# Nanobody mutations against phosphoglycerate mutase-like protein 1

The target is phosphoglycerate mutase-like protein 1 from Mesangiospermae.

Target sequence: MDGTSGSSLYPLHRCKTIHLVRHAQGIHNVEGEKNYKVYMSPEYFDAHLTPLGWEQVDNLRKHVRTSGLLKKIDLVISSPLLRTLQTAVGVFGGDGYSDNKMDALPLMVANAGNSGRSAISSLNSPPIMAVELCREHLGVHPCDKRRSISDYQFLFPAVDFSAIESDEDVLWKADVRETKEELVARGLNFFNWLALK

Starting nanobody, numbered sequentially along the chain: QVQLQESGGGLVQAGGSLRLSCAASGNISGIKLMGWYRQAPGKEREFVAGIKDSSTLYADSVKGRFTISRDNAKNTVYLQMNSLKPEDTAVYYCAARRLRSGLGYWGQGTQVTVSS

The predicted pose of the binder on its target:
């Protein structure tokens, strides 16, 4: 579909630029493509990234750095799921890890989520914040249910979880799928929240 | 300010056991998360075990061998390490933080050395 770019209604200094990134391949994506009933399986609760998923992360990380985009990012916002956190810290996280006891906390500890990955530094990284409002379609599917924030804090110590009110997932319901109307309302709340940031 | 003091490290033969302790003192109000991390020479610090209330989380490499527990009356967290392997050789750090807070506290670390 062709679109026509129109004039901005606002000066650029009053506008925000949003870059959208989907999480890399998770284990639920691989098995779900083979058998749709996998998305209903509790064994794929809060699925982690595949090795291919980490390759996708590594490729985007290179692009963001070589294009100069990383230096233009003021804030990274992630939904609070293992796969989205792994993607966010992998793409936008810093280099190296210092042994100093006074070190900044890492964005991800080594082998977090059985990743086989090195720790990811918070140094020279934009701030990374987890926000409930930008989560995927809620309810019924175990892969869309999150773990406790305390579990994520052990694995992603430098990610900012202060915007999340409840330790446990109170938004996901086993017997009720979020309606399209509810999803649209939540999306609008997310954009309103962004405008205030 | 929160102070964390580890104890119980040492030298042990493979297959042996050690019990680490971490006592928290100072302004401990609201400290909900406590856990253990470790760092082997030339390696990065990795998560070992964590506890919030009665809920626990373990790294896969230590599941079934290590047990974390907490005595709230003593503000002390314990790591019982059984069936130790040379790969478990590291400095073990106690960590504590408030739920959803960005500010965390670390102990000085205690050396665990597992000989073959």
């Amino acid at each position: 579909m062709d679109g026509t770019s129109g004039s901005s209604l606002y000066p650029l200094h009053r506008c925000k630029t949003i870059h959208l990134v989907r999480h890399a391949q998770g284990i639920h994506n691989v098995e779900g493509e083979k058998n749709y009933k996998v998305y209903m399986s509790p064994e794929y609760f809060d699925a982690h990234l595949t090795p291919l998923g980490w390759e996708q992360v590594d490729n985007l990380r290179k692009h963001v750095r070589t294009s100069g985009l990383l230096k233009k990012i003021d804030l990274v916002i992630s939904s609070p799921l293992l796969r989205t956190l792994q993607t966010a810290v992998g793409v936008f996280g810093g280099d190296g890890y210092s042994d100093n006891k006074m070190d900044a906390l890492p964005l991800m500890v080594a082998n977090a989520g059985n990743s086989g990955r090195s720790a990811i530094s918070s140094l020279n990284s934009p701030p990374i914040m987890a926000v409930e409002l930008c989560r995927e379609h809620l309810g019924v599917h175990p892969c869309d249910k999150r773990r406790s924030i305390s579990d994520y804090q052990f694995l992603f110590p430098a990610v900012d979880f202060s915007a999340i009110e409840s330790d446990e997932d109170v938004l996901w319901k086993a017997d009720v799928r979020e309606t399209k109307e509810e999803l649209v309302a939540r999306g609008l709340n997310f954009f309103n929240w962004l405008a205030l940031k | 300010q929160v102070q964390l003091q580890e104890s119980g490290g040492g030298l042990v033969q493979a297959g042996g056991s050690l019990r680490l302790s971490c006592a928290a003192s100072g302004n401990i109000s609201g400290i909900k998360l406590m856990g253990w991390y470790r760092q082997a020479p030339g390696k990065e610090r990795e998560f070992v075990a964590g506890i919030k209330d009665s809920s626990t989380l373990y790294a896969d490499s230590v599941k079934g061998r290590f047990t974390i527990s907490r005595d709230n009356a003593k503000n002390t967290v314990y790591l019982q390490m059984n069936s130790l392997k040379p790969e478990d050789t590291a400095v073990y750090y106690c960590a504590a933080r408030r739920l959803r807070s960005g500010l965390g506290y670390w102990g000085q670390g205690t050396q665990v050395t597992v000989s073959s």

All structures and binding effects here are model predictions, and experiments could show something different.

## Mutant 1

The first mutation is R to S at position 100, in CDR3. The arginine rests against target F161 and I164 and hydrogen-bonds to Q153 and the I164 backbone. The modelled interface is essentially unchanged, so the starting design remains the running best. Serine only grazes target S162, which suggests that the arginine's contacts are dispensable.

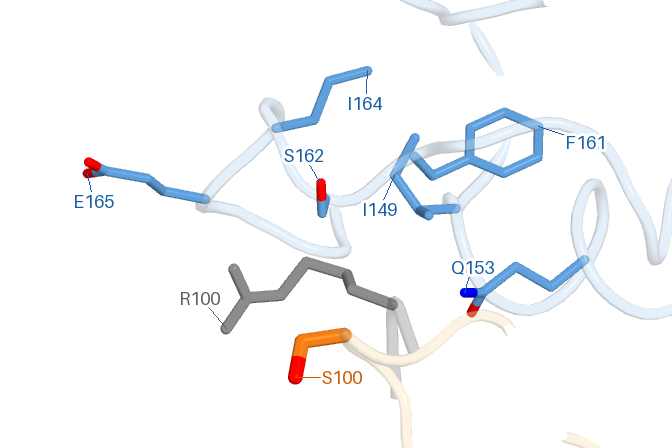
R to S at position 100 near target Q153, F161 and I164, with the old side chain gray, the new one orange and target residues blue. Here and below, any dashes link polar atoms that lie close in one sampled model; the text follows the consensus of the predictions, so the two can differ.

## Mutant 2

This mutant pairs L to Q at position 57, in CDR2, with R to S at position 98, in CDR3. The leucine lies against target D151, F154 and L155, while the arginine just brushes Q153. The modelled interface deteriorates, and the pair is dropped. No reliable binding pose emerges. Glutamine may suit the hydrophobic patch poorly, but either mutation could be responsible.

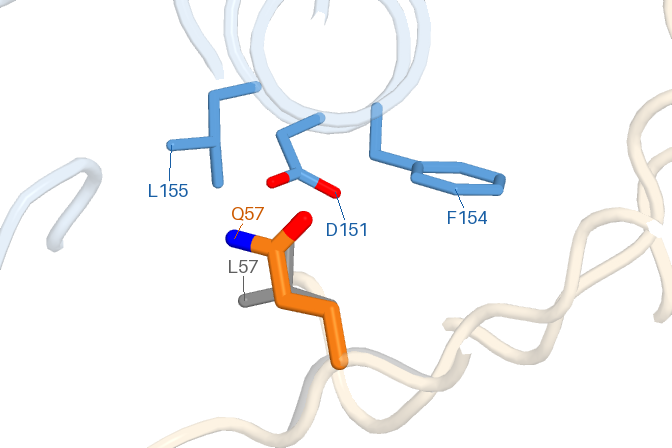
L to Q at position 57, with target D151, F154 and L155.

## Mutant 3

Here the sole mutation is R to K at position 98, where arginine makes glancing contact with target Q153. The modelled interface holds steady, and the running best stays. Lysine keeps both the positive charge and the marginal contact, so the target probably sees little difference.

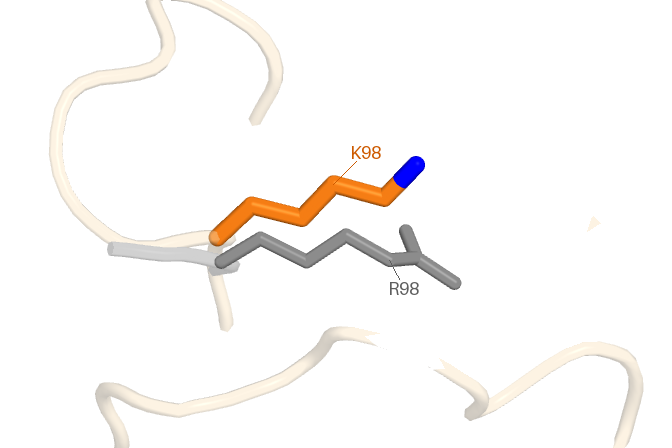
R to K at position 98, with no target residue near enough to draw.

## Mutant 4

In CDR2, the mutation is G to N at position 50. The glycine sits at the edge of contact with target F154. The modelled interface deteriorates sharply, and glycine stays. The mutant cannot be placed with confidence, perhaps because a side chain here takes space that the F154 ring needs.

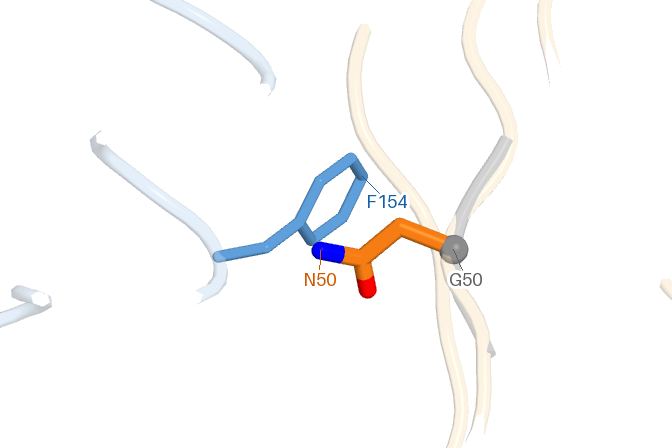
G to N at position 50, overlaid on the earlier design's pose beside target F154.

## Mutant 5

Next comes G to L at position 102, in CDR3, where glycine hardly reaches target L105. The modelled interface improves, making this the running best. Leucine settles against target A158 and D160, and likely helps by covering loop surface that glycine leaves unused.

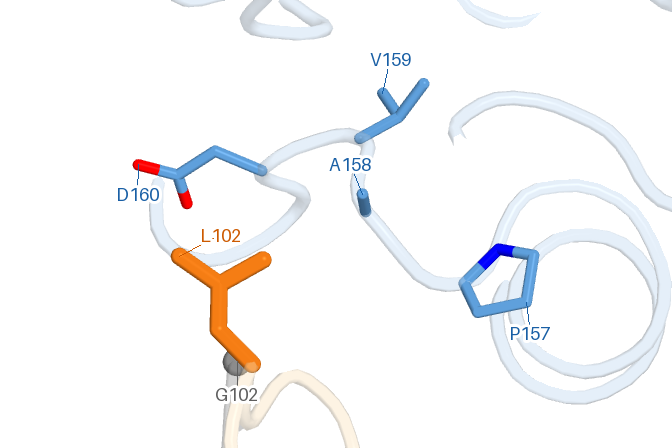
G to L at position 102, with target P157, A158, V159 and D160.

## Mutant 6

This mutation is G to D at position 50, again at the glycine bordering target F154. A large deterioration of the modelled interface follows, and the running best is unchanged. There is no dependable pose. As with asparagine, crowding is plausible, and a negative charge near target D151 could add to the cost.

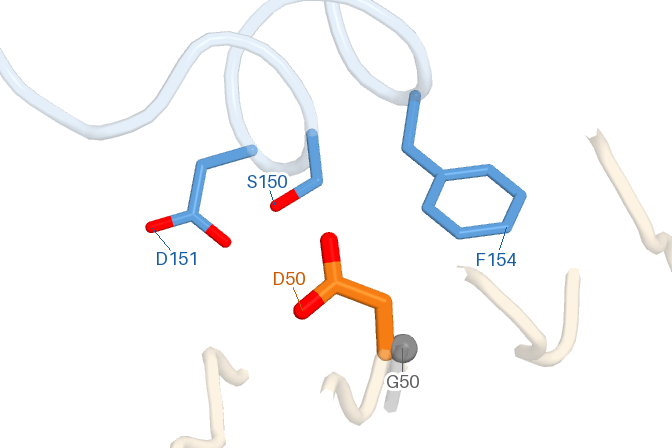
G to D at position 50, with target S150, D151 and F154.

## Mutant 7

The mutation L to Y at position 102 replaces the leucine lying on target A158 and D160. The modelled interface deteriorates, so leucine is retained. Tyrosine touches the same residues, and the contacts alone do not explain the loss. Its larger, rigid ring may fit this loop less comfortably.

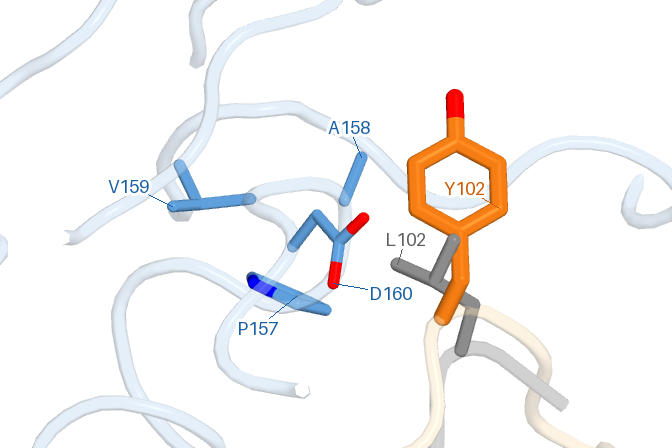
L to Y at position 102, beside target P157 through D160.

## Mutant 8

This mutant combines L to Q at position 33, in CDR1, with L to R at position 57. Binder L33 contacts target S150, Q153 and F154, and binder L57 contacts D151 and F154. The modelled interface deteriorates severely, and neither mutation is kept. The pose becomes uncertain. Making both neighbors of F154 polar may strip the ring of its hydrophobic surroundings, though their separate effects are unknown.

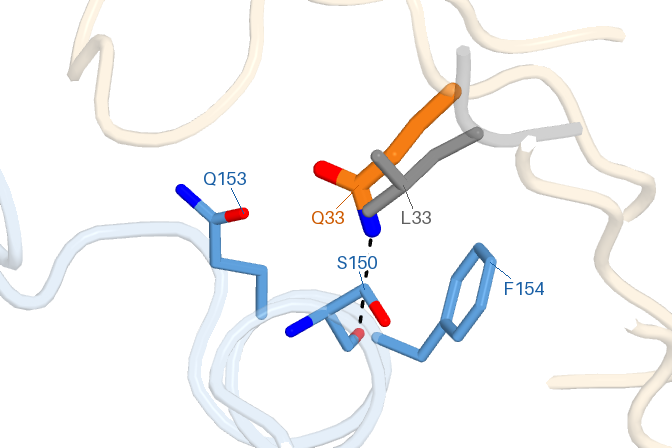
L to Q at position 33, with target S150, Q153 and F154.

## Mutant 9

In CDR3, the mutation is R to M at position 97. The arginine leans on target P157 and hydrogen-bonds to the backbones of Q153 and P157. An improvement in the modelled interface makes this the running best. Methionine packs against target F154. Nearby, binder R98 gains a backbone hydrogen bond to Q153, and binder R100 gains contact with I149 and I164. A flexible, nonpolar side chain seems to suit the aromatic ring better than a charged one, and may help CDR3 settle.

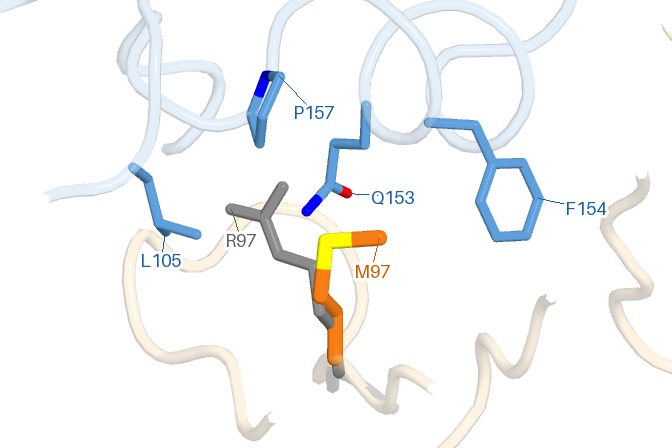
R to M at position 97, with target L105, Q153, F154 and P157.

## Mutant 10

The mutation L to F at position 33 alters the side chain nestled against target S150, Q153 and F154. The modelled interface deteriorates greatly, and leucine stays. No convincing pose is found. Since phenylalanine is also hydrophobic, its size or shape is the likely problem.

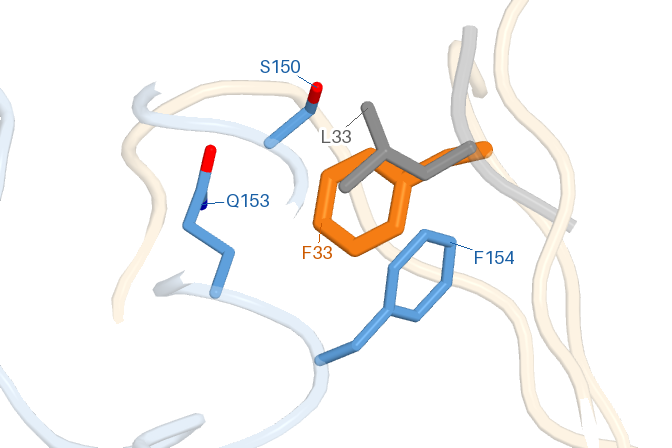
L to F at position 33, with target S150, Q153 and F154.

## Mutant 11

Here G to M at position 50 accompanies S to Q at position 101. The glycine skims target F154, and the serine's backbone hydrogen-bonds to Q153. The modelled interface again deteriorates heavily, leaving the running best in place. The binder has no well-defined pose. The result fits a lack of room at position 50, although the CDR3 mutation may also contribute.

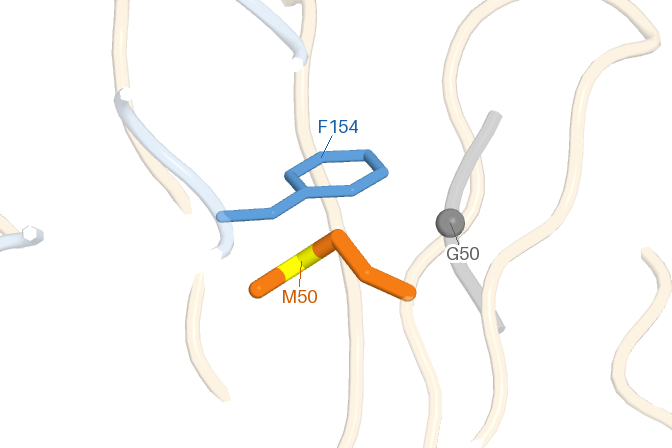
G to M at position 50, with target F154.

## Mutant 12

This mutant joins L to Q at position 33 with L to Y at position 99. Binder L33 touches target S150, Q153 and F154, while binder L99, in CDR3, touches S150 and D167. The modelled interface deteriorates, and both leucines remain. Glutamine contacts target S150 and F154 and hydrogen-bonds to the S150 backbone. Tyrosine contacts I149 and D167 and hydrogen-bonds to the D167 backbone. However, binder R98 loses its bond to Q153, and binder R100 loses I149 and F161. The new bonds apparently fail to offset the lost contacts, and neither mutation can be singled out.

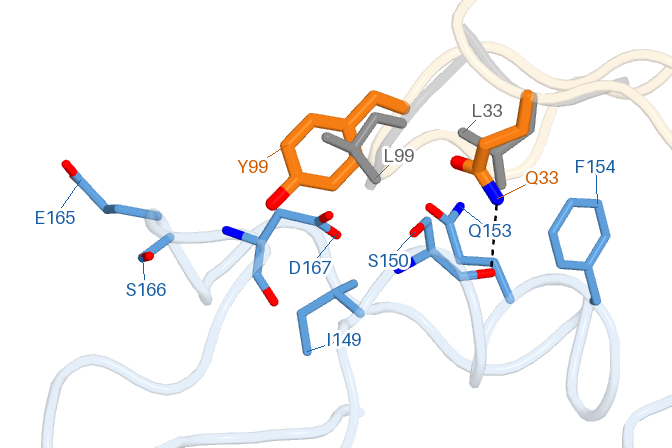
L to Y at position 99 and L to Q at position 33, with target I149, S150, Q153, F154 and D167.

## Mutant 13

The mutation is L to D at position 99, where leucine meets target S150 and D167. The modelled interface stays about level, and the running best stands. Aspartate puts a negative charge close to target D167, while binder E44 loses packing with A119 and binder R100 with I164. These contacts do not explain why the cost is so small.

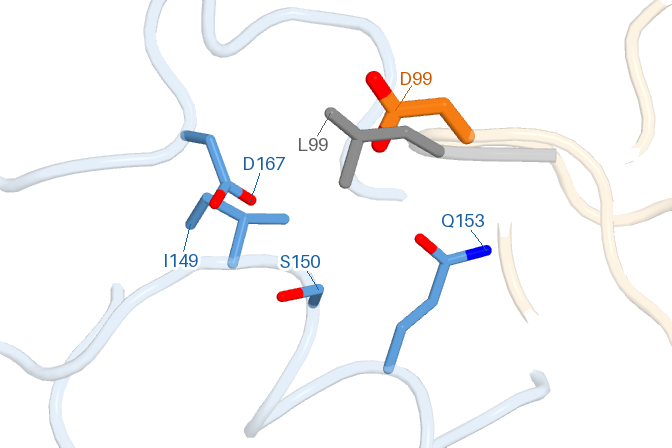
L to D at position 99, with target I149, S150, Q153 and D167.

## Mutant 14

Within CDR3, R to G at position 100 comes with G to M at position 104. The arginine spans target I149, F161, I164 and E165, with hydrogen bonds to Q153 and the I164 backbone. The glycine only brushes target L105. The modelled interface improves, and the pair enters the running best.

Binder G100 keeps the backbone bond to Q153, and binder M104 packs against target L105 and P157, while binder W106 loses contact with L105. Binder L57 also reaches target L155, and binder L99 reaches I149. Added hydrophobic contact is a plausible reason for the gain, but neither mutation is tested alone.

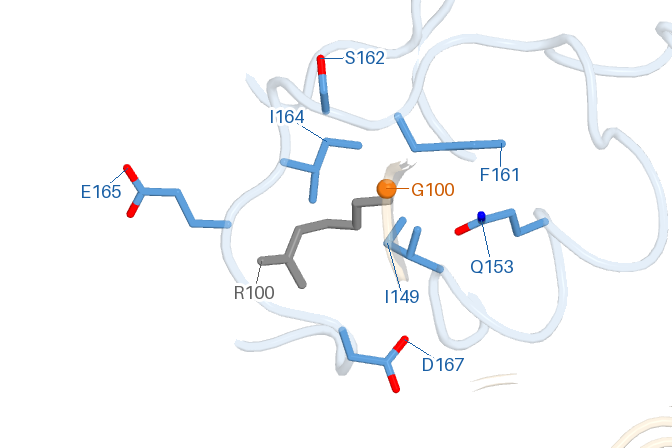
R to G at position 100, with target I149, Q153, F161, I164 and E165.

## Mutant 15

This mutation is L to M at position 99, where leucine now contacts target I149, S150 and D167. Little changes in the modelled interface, so leucine is kept. Methionine touches the same residues and probably serves as an equivalent, although binder L57 loses contact with target L155.

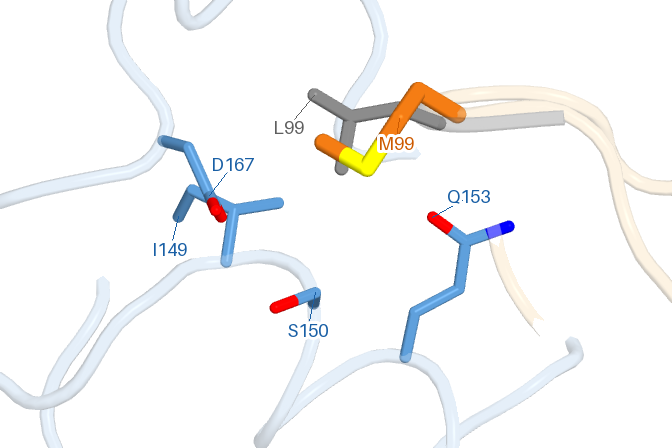
L to M at position 99, with target I149, S150, Q153 and D167.

## Mutant 16

Here L to Y at position 57 is paired with L to M at position 99. Binder L57 covers target D151, F154 and L155, and binder L99 covers I149, S150 and D167. The modelled interface neither improves nor deteriorates appreciably, and the running best carries on. Tyrosine retains D151 and F154, gives up L155, reaches S150 and hydrogen-bonds to S148. Methionine keeps I149 and D167, and binder E44 gains a hydrogen bond to target S118. Position 57 seems to accept a ring that still covers F154.

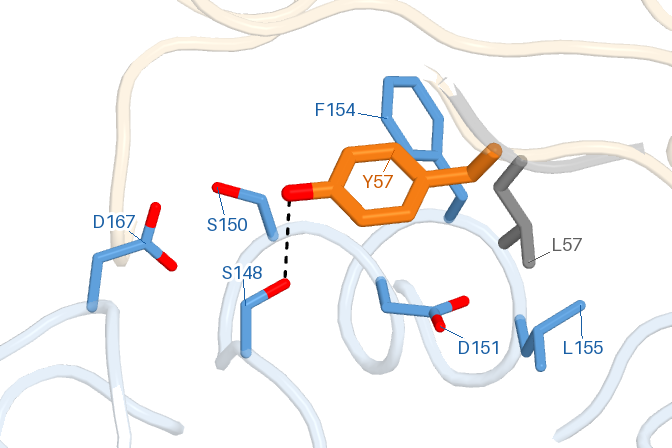
L to Y at position 57, with target S148, S150, D151, F154 and L155.

## Mutant 17

The mutation M to W at position 104 replaces the methionine resting on target L105 and P157. The modelled interface is much the same, and methionine stays. Tryptophan keeps those contacts and adds Q153, and binder W106 regains target L105. Binder M97, however, loses Q153 and F154, so the gains and losses may cancel.

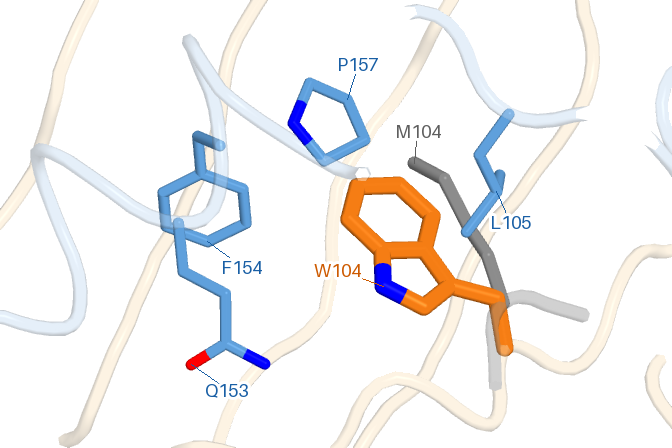
M to W at position 104, with target L105, Q153, F154 and P157.

## What the predictions favor

The best design overall is mutant 14. It carries R to M at position 97, R to G at position 100, G to L at position 102 and G to M at position 104. Its modelled interface is confidently predicted and greatly improves on the starting one.

Final nanobody: QVQLQESGGGLVQAGGSLRLSCAASGNISGIKLMGWYRQAPGKEREFVAGIKDSSTLYADSVKGRFTISRDNAKNTVYLQMNSLKPEDTAVYYCAAMRLGSLLMYWGQGTQVTVSS

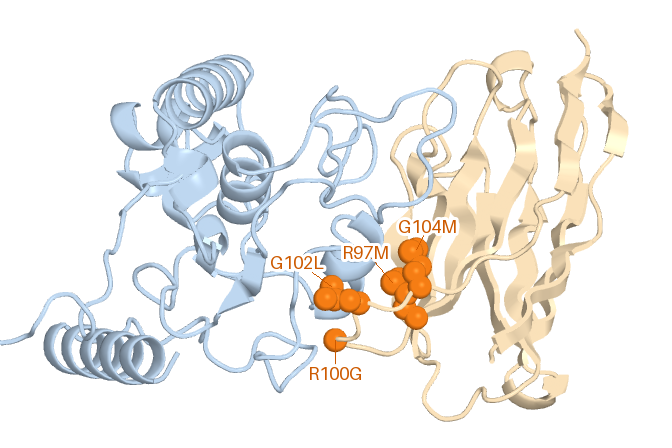
The final complex, with the target pale blue, the binder pale orange and side chains that differ from the start as orange spheres.

The predictions favor a close, largely nonpolar fit around target F154, supplied by binder L33, F47, L57 and M97. Position 33 does best with leucine, position 57 also accommodates tyrosine, and position 50 appears to need glycine.

In CDR3, they favor leucine at position 102 against target A158 and D160, and methionine or tryptophan at position 104 against target L105 and P157. Binder R98, G100 and S101 hydrogen-bond to target Q153 through their backbones. Position 100 needs no long side chain, and position 99 tolerates methionine or aspartate.

Other modelled contacts persist but are never tested by mutation: binder K52 forms a salt bridge with target D167, and binder Y37, E44 and D60 hydrogen-bond to target F154, A119 and N114, respectively.

The predictions argue against a side chain at position 50, phenylalanine at position 33 and tyrosine at position 102. Polar replacements for the leucines at positions 33 and 57 also look unfavorable, though that evidence comes only from double mutants.